The target is a MORN repeat variant from Streptomycetaceae.

Target sequence: MQRINFDDPDVGKDEDLRVVYRDELFTGEVEEFAGDARVALSTYRDGVPDGPTIEWYPDGTLRSKGSLRMGQVVGEFKDWHPNGVLAVSRIFDERTTLVEHYEWDRNGLPTLTWRFADEEAAHSAW

Starting nanobody, numbered sequentially like the target: QVQLVESGGGLVQAGGSLRLSCAASGSISSFFQMGWYRQAPGKQRELVAAISNNGRIIYADSVKGRFTLSRDNAKNTVYLQMNSLKPEDTAVYYCNVFGTRDYWGQGTQVTVSS

All structures and effects on binding here are computed, not measured, and reflect how a predictive model judges the interface.

The first step makes the nanobody swaps F32R and N54L. Phe32, in CDR1, has no steady contact, while Asn54, in CDR2, hydrogen-bonds to the backbone of target Arg95. The pair appears to impair predicted binding severely, so the starting design remains the reference. No reliable complex emerges to show which swap is responsible.

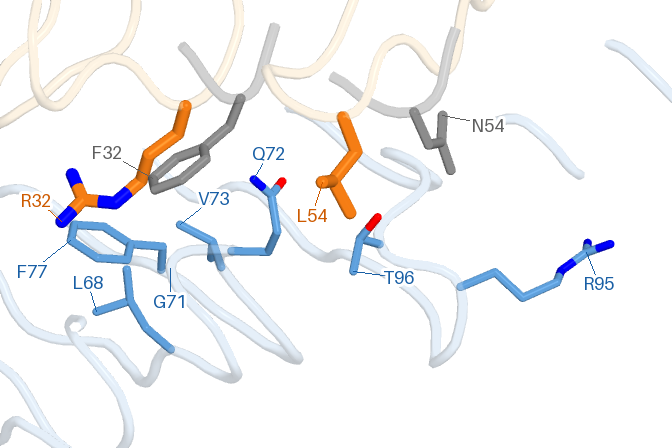
F32R and N54L near target Val73, Phe77 and Arg95, with old side chains gray, new ones orange and target residues blue. The close-ups each come from a single predicted structure, whose polar contacts are dashed; the text follows the consensus of the predictions, so the two can differ.

Next come M34T, at a CDR1 position without steady contact, and I58V, where the CDR2 isoleucine rests against target Leu98 and Trp114. We would expect this variant to bind more strongly, and it becomes the reference. Thr34 makes no steady contact either, the shorter Val58 keeps only Trp114, and binder Arg45 loses its salt bridge to target Glu103. These contacts do not explain the gain.

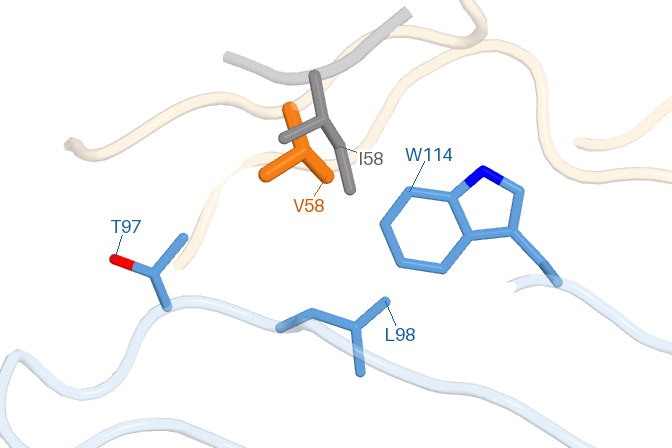
I58V beside target Leu98 and Trp114.

F32H and F98L replace two aromatic rings. Phe32 now lies against target Leu68, Val73 and Phe77, and Phe98, in CDR3, against target Val73, Phe77, Arg90 and Phe92. The predicted affinity trails that of the reference by far. The model cannot place the variant with confidence, perhaps because both swaps reduce hydrophobic cover of the same patch.

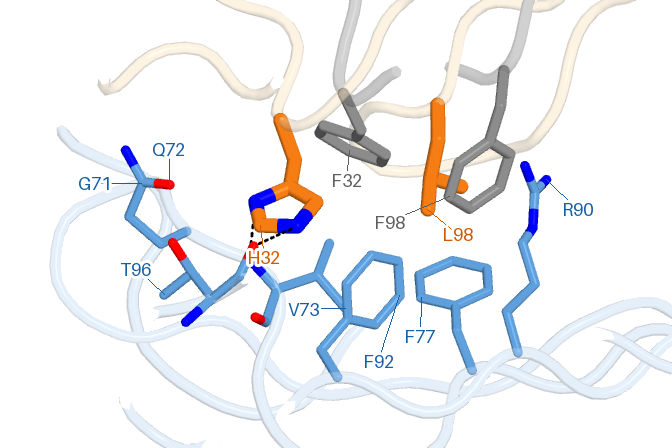
F32H and F98L with target Val73, Phe77, Arg90 and Phe92.

N96D and T100Q both fall in CDR3, where Asn96 hydrogen-bonds to target Arg90 and Thr100 only grazes target Glu55, Ser64, Phe77 and Asp79. Engineered into the reference, they loosen modelled binding. Asp96 forms a salt bridge with Arg90, but Gln100 finds no steady partner and binder Gln33, Arg45 and Arg56 lose contacts. The new charge pair seems not to offset these losses.

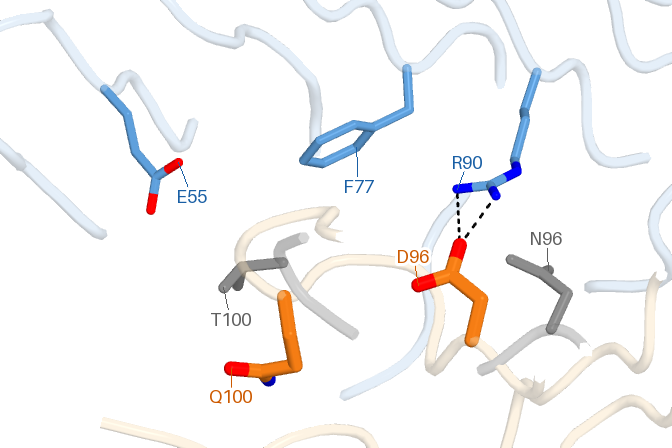
N96D and T100Q near target Glu55, Phe77 and Arg90.

The following step combines N54Y, F98A and D102N. Asn54 hydrogen-bonds to target Arg95 and Thr96, Phe98 covers the hydrophobic patch, and Asp102 pairs with target Arg90 despite the nearby acids Asp79 and Glu103. Under these swaps, the interface is predicted to become much weaker, with no dependable pose. Removing both a ring and a charge from around Arg90 is a plausible cause.

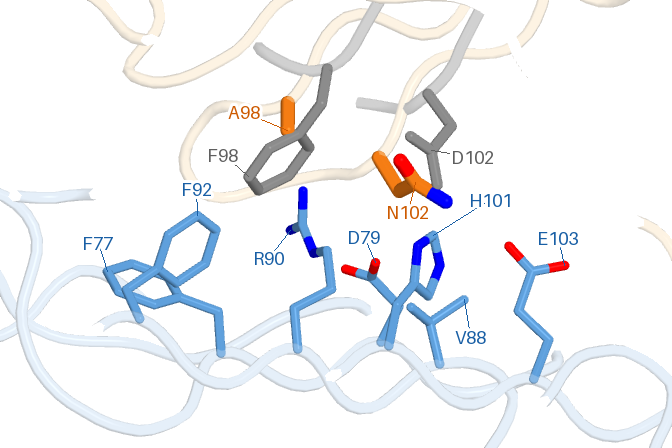
F98A and D102N near target Phe77, Asp79, Arg90 and Phe92.

Q33M, F98H and R101E alter the glutamine touching target Leu98, the ring on the patch, and the arginine that pairs with target Glu55 and lies against Arg63. They appear to impair predicted binding greatly. No credible complex results, though a glutamate facing Glu55 and a more polar ring could each contribute.

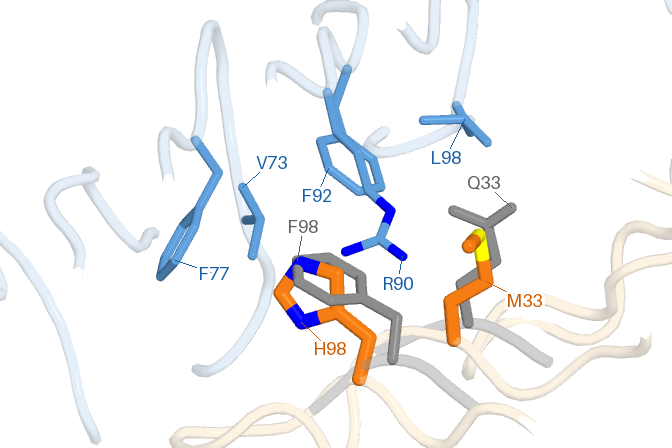
Q33M and F98H with target Phe77, Phe92 and Leu98.

S52R and V58I change CDR2, where Ser52 hydrogen-bonds to the backbone of target Thr96 and Val58 contacts target Trp114. We would expect binding far weaker than the reference's, and the pose is uncertain. Since the starting design accommodates Ile58, crowding by Arg52 is the likelier explanation.

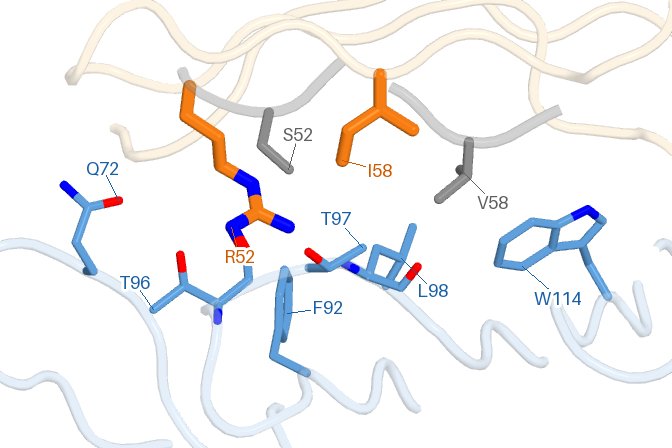
S52R and V58I near target Thr96, Leu98 and Trp114.

S52K, again with V58I, alters the same contacts with target Thr96 and Trp114. The computed affinity falls well short of the reference's, again without a settled pose. Lysine, like arginine, is long and positively charged, and may not fit where serine approaches the target backbone.

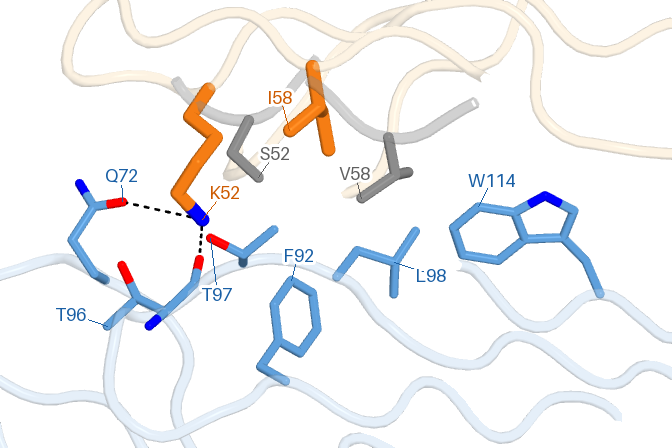
S52K and V58I near target Thr96, Leu98 and Trp114.

F32L, N54G and I57T replace the ring on target Leu68, Val73 and Phe77, the asparagine bonded to target Arg95 and Thr96, and a CDR2 residue without steady contact. Together they tighten modelled binding, giving a new reference. Leu32 keeps the ring's partners, Gly54 merely brushes target Gln72 and Thr96, and Thr57 stays uninvolved. Binder Gln33 and Ser52 now reach target Phe92, and Ser52 gains a hydrogen bond to Thr96, although some contacts lapse elsewhere. The loops may seat better, but no single swap can be credited.

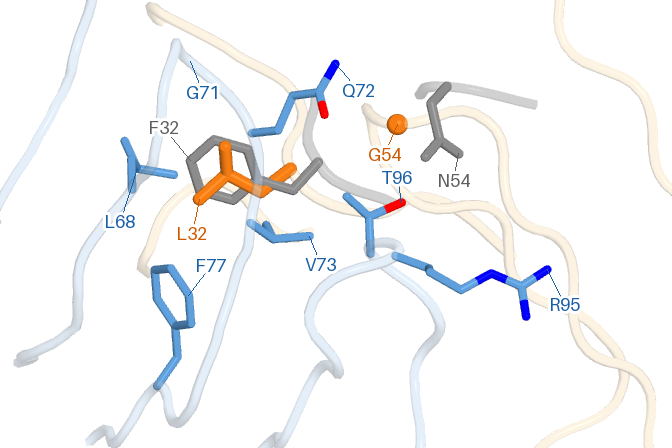
F32L and N54G with target Leu68, Val73, Phe77 and Thr96.

L32I and R101P affect the leucine on the hydrophobic patch and the arginine paired with target Glu55. The interface is predicted to become far weaker, and no trustworthy pose is found. Proline removes the salt bridge and constrains the CDR3 backbone, while isoleucine's different branching may also matter.

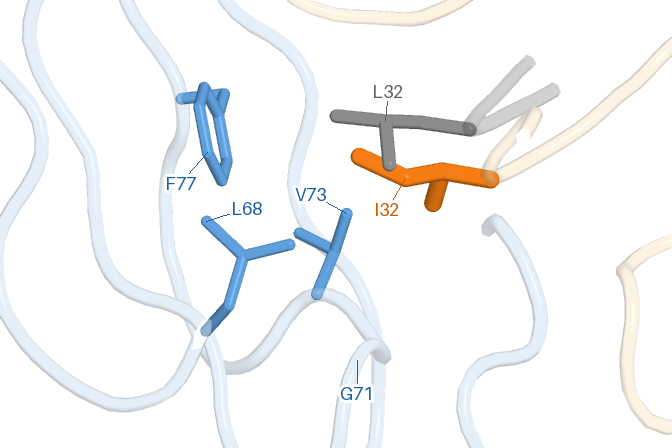
L32I beside target Leu68, Val73 and Phe77.

The next step makes S52L, N53S and R101I. Ser52 sits against target Phe92 and Thr96, Asn53 hydrogen-bonds to the backbone of target Gly71 and Val73, and Arg101 pairs with target Glu55. These swaps appear to damage predicted binding badly. The complex is unresolved, possibly because several polar anchors are disturbed at once.

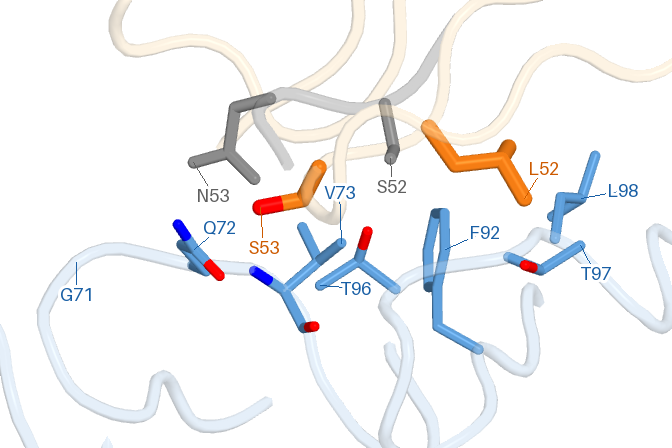
S52L and N53S, laid onto the earlier design's pose, near target Gly71, Val73 and Thr96.

G54D and F98L replace the glycine skimming target Gln72 and Thr96 and the ring on target Phe77, Arg90 and Phe92. We would expect much weaker binding than the reference's. Asp54 hydrogen-bonds to Thr96, but Leu98 of the binder no longer reaches Arg90, and binder Ser52 loses Phe92 and the Thr96 backbone. A displaced CDR2 and reduced CDR3 packing could both be responsible.

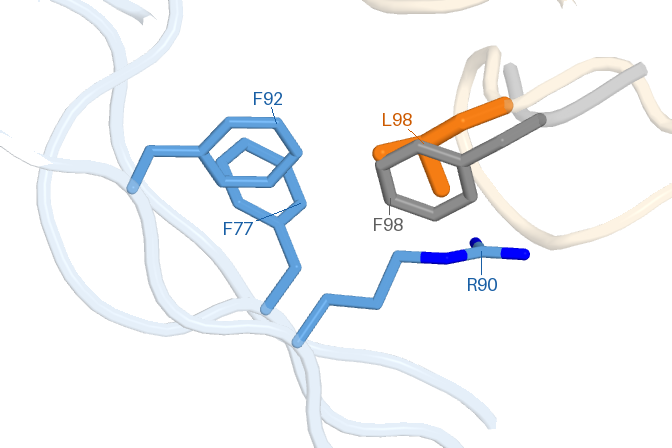
F98L with target Phe77, Arg90 and Phe92.

V58D and D102S change the valine now touching target Leu98 and Trp114 and the aspartate paired with target Arg90. The predicted affinity lags far behind the reference's, with no convincing pose. Placing a charge against hydrophobic residues and removing a salt bridge are both likely to be costly.

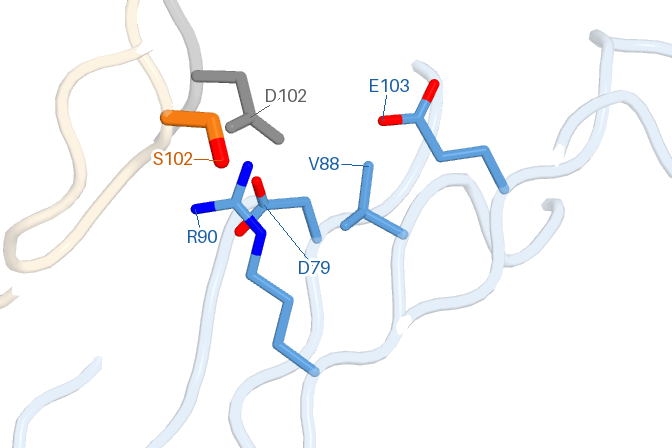
D102S near target Asp79, Arg90 and Glu103.

N53H and G54L alter the asparagine bonded to the backbone of target Gly71 and Val73 and the glycine beside it. Built into the reference, they loosen modelled binding sharply. Leu54 packs against target Gln72 and Thr96, but His53 loses the backbone bonds and binder Ser52 leaves target Phe92. Added bulk seems a poor substitute for precise hydrogen bonding here.

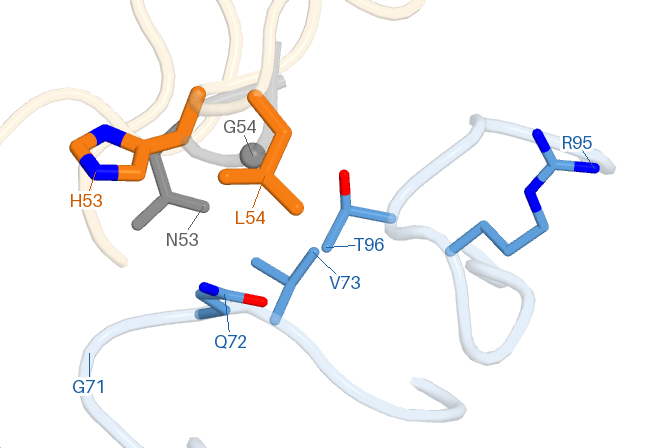
N53H and G54L with target Gly71, Gln72, Val73 and Thr96.

S30E, G54N and V58T change a CDR1 serine without steady contact, the glycine near target Thr96, and the valine on target Leu98 and Trp114. The interface is expected to become much weaker. Glu30 reaches target Leu17 and Asn54 bonds to Thr96, but Thr58 has no steady contact and binder Ser52 again loses Phe92 and the Thr96 backbone. Threonine matches valine in size, so its polarity may suit this site poorly.

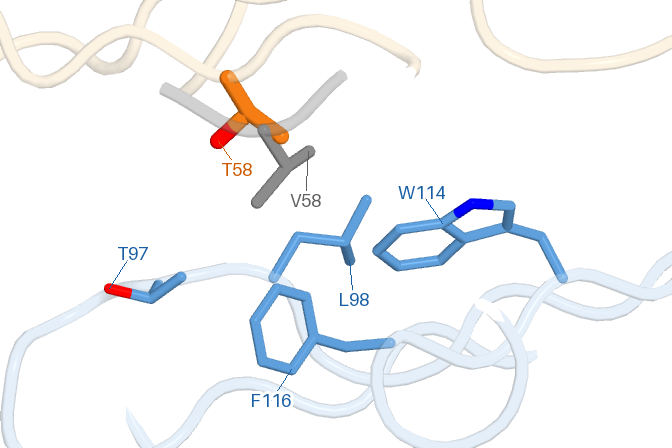
V58T near target Leu98, Trp114 and Phe116.

R56Y and F98D replace the CDR2 arginine lying along target Arg95, Thr96 and Thr97 and the ring on target Phe77, Arg90 and Phe92. They appear to impair predicted binding severely, leaving the pose undetermined. Any relief of repulsion from Arg95 may be outweighed by putting an acid on the hydrophobic patch.

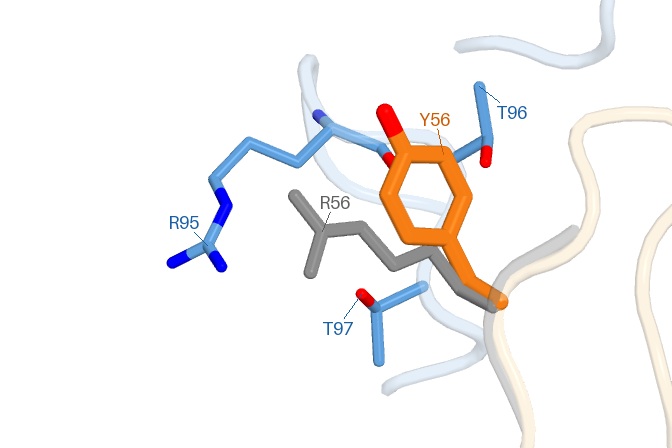
R56Y, laid onto the earlier design's pose, beside target Arg95, Thr96 and Thr97.

F98Y and G99S alter that same ring on target Phe77, Arg90 and Phe92 and a neighboring glycine without steady contact. We would expect stronger binding than the reference's, and both swaps are kept. Tyr98 retains Phe77 and Arg90, gives up Phe92 and hydrogen-bonds to target Asp79, while Ser99 makes no steady contact. A ring with a polar tip plausibly suits the patch's charged edge, although Ser99 could also influence the loop.

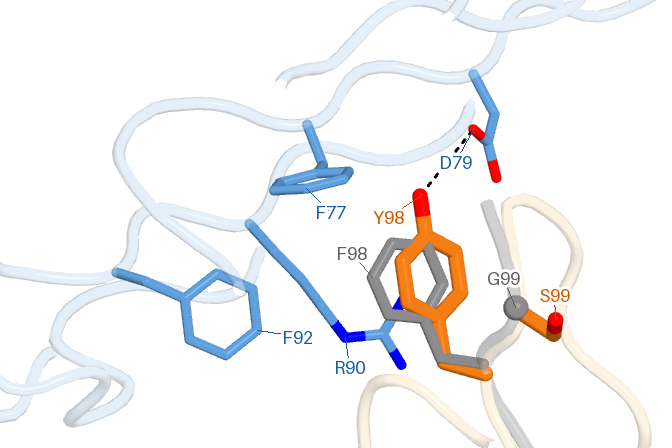
F98Y and G99S with target Phe77, Asp79, Arg90 and Phe92.

This design is the best overall. It carries F32L, M34T, N54G, I57T, I58V, F98Y and G99S, has a confidently modelled interface, and is predicted to bind far better than the start.

Final sequence: QVQLVESGGGLVQAGGSLRLSCAASGSISSFLQTGWYRQAPGKQRELVAAISNGGRTVYADSVKGRFTLSRDNAKNTVYLQMNSLKPEDTAVYYCNVYSTRDYWGQGTQVTVSS

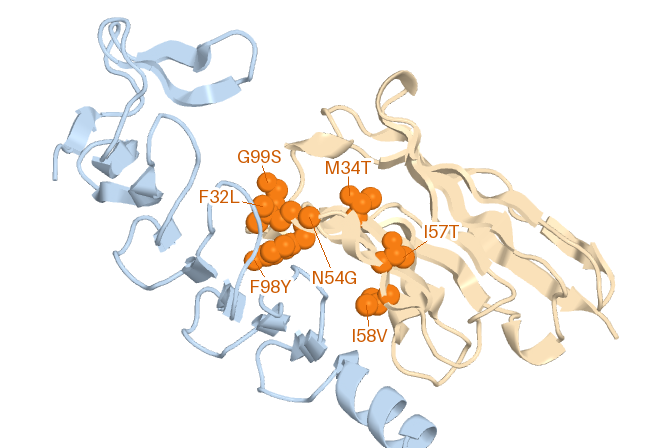
The whole final complex, with the target pale blue, the binder pale orange and side chains that differ from the start as orange spheres.

Although every step changes several residues, the predictions favor a consistent arrangement. The target's Val73 and Phe77 are covered by leucine at binder position 32 and an aromatic ring at 98, best seen as tyrosine reaching target Asp79. Binder Gln33, Asn96 and Asp102 surround target Arg90, and Arg101 pairs with target Glu55. In CDR2, the favored residues are a small serine at 52 for target Thr96, asparagine at 53 for the target backbone, glycine at 54, and hydrophobic valine at 58 for target Leu98, Trp114 and Phe116. The unaltered framework residues Tyr37, Gln44 and Leu47 add contacts around target His101, Pro110 and Trp114. The predictions disfavor variants with bulk at 52 to 54, polar residues at 58, anything but phenylalanine or tyrosine among those tried at 98, or loss of the charges at 101 and 102.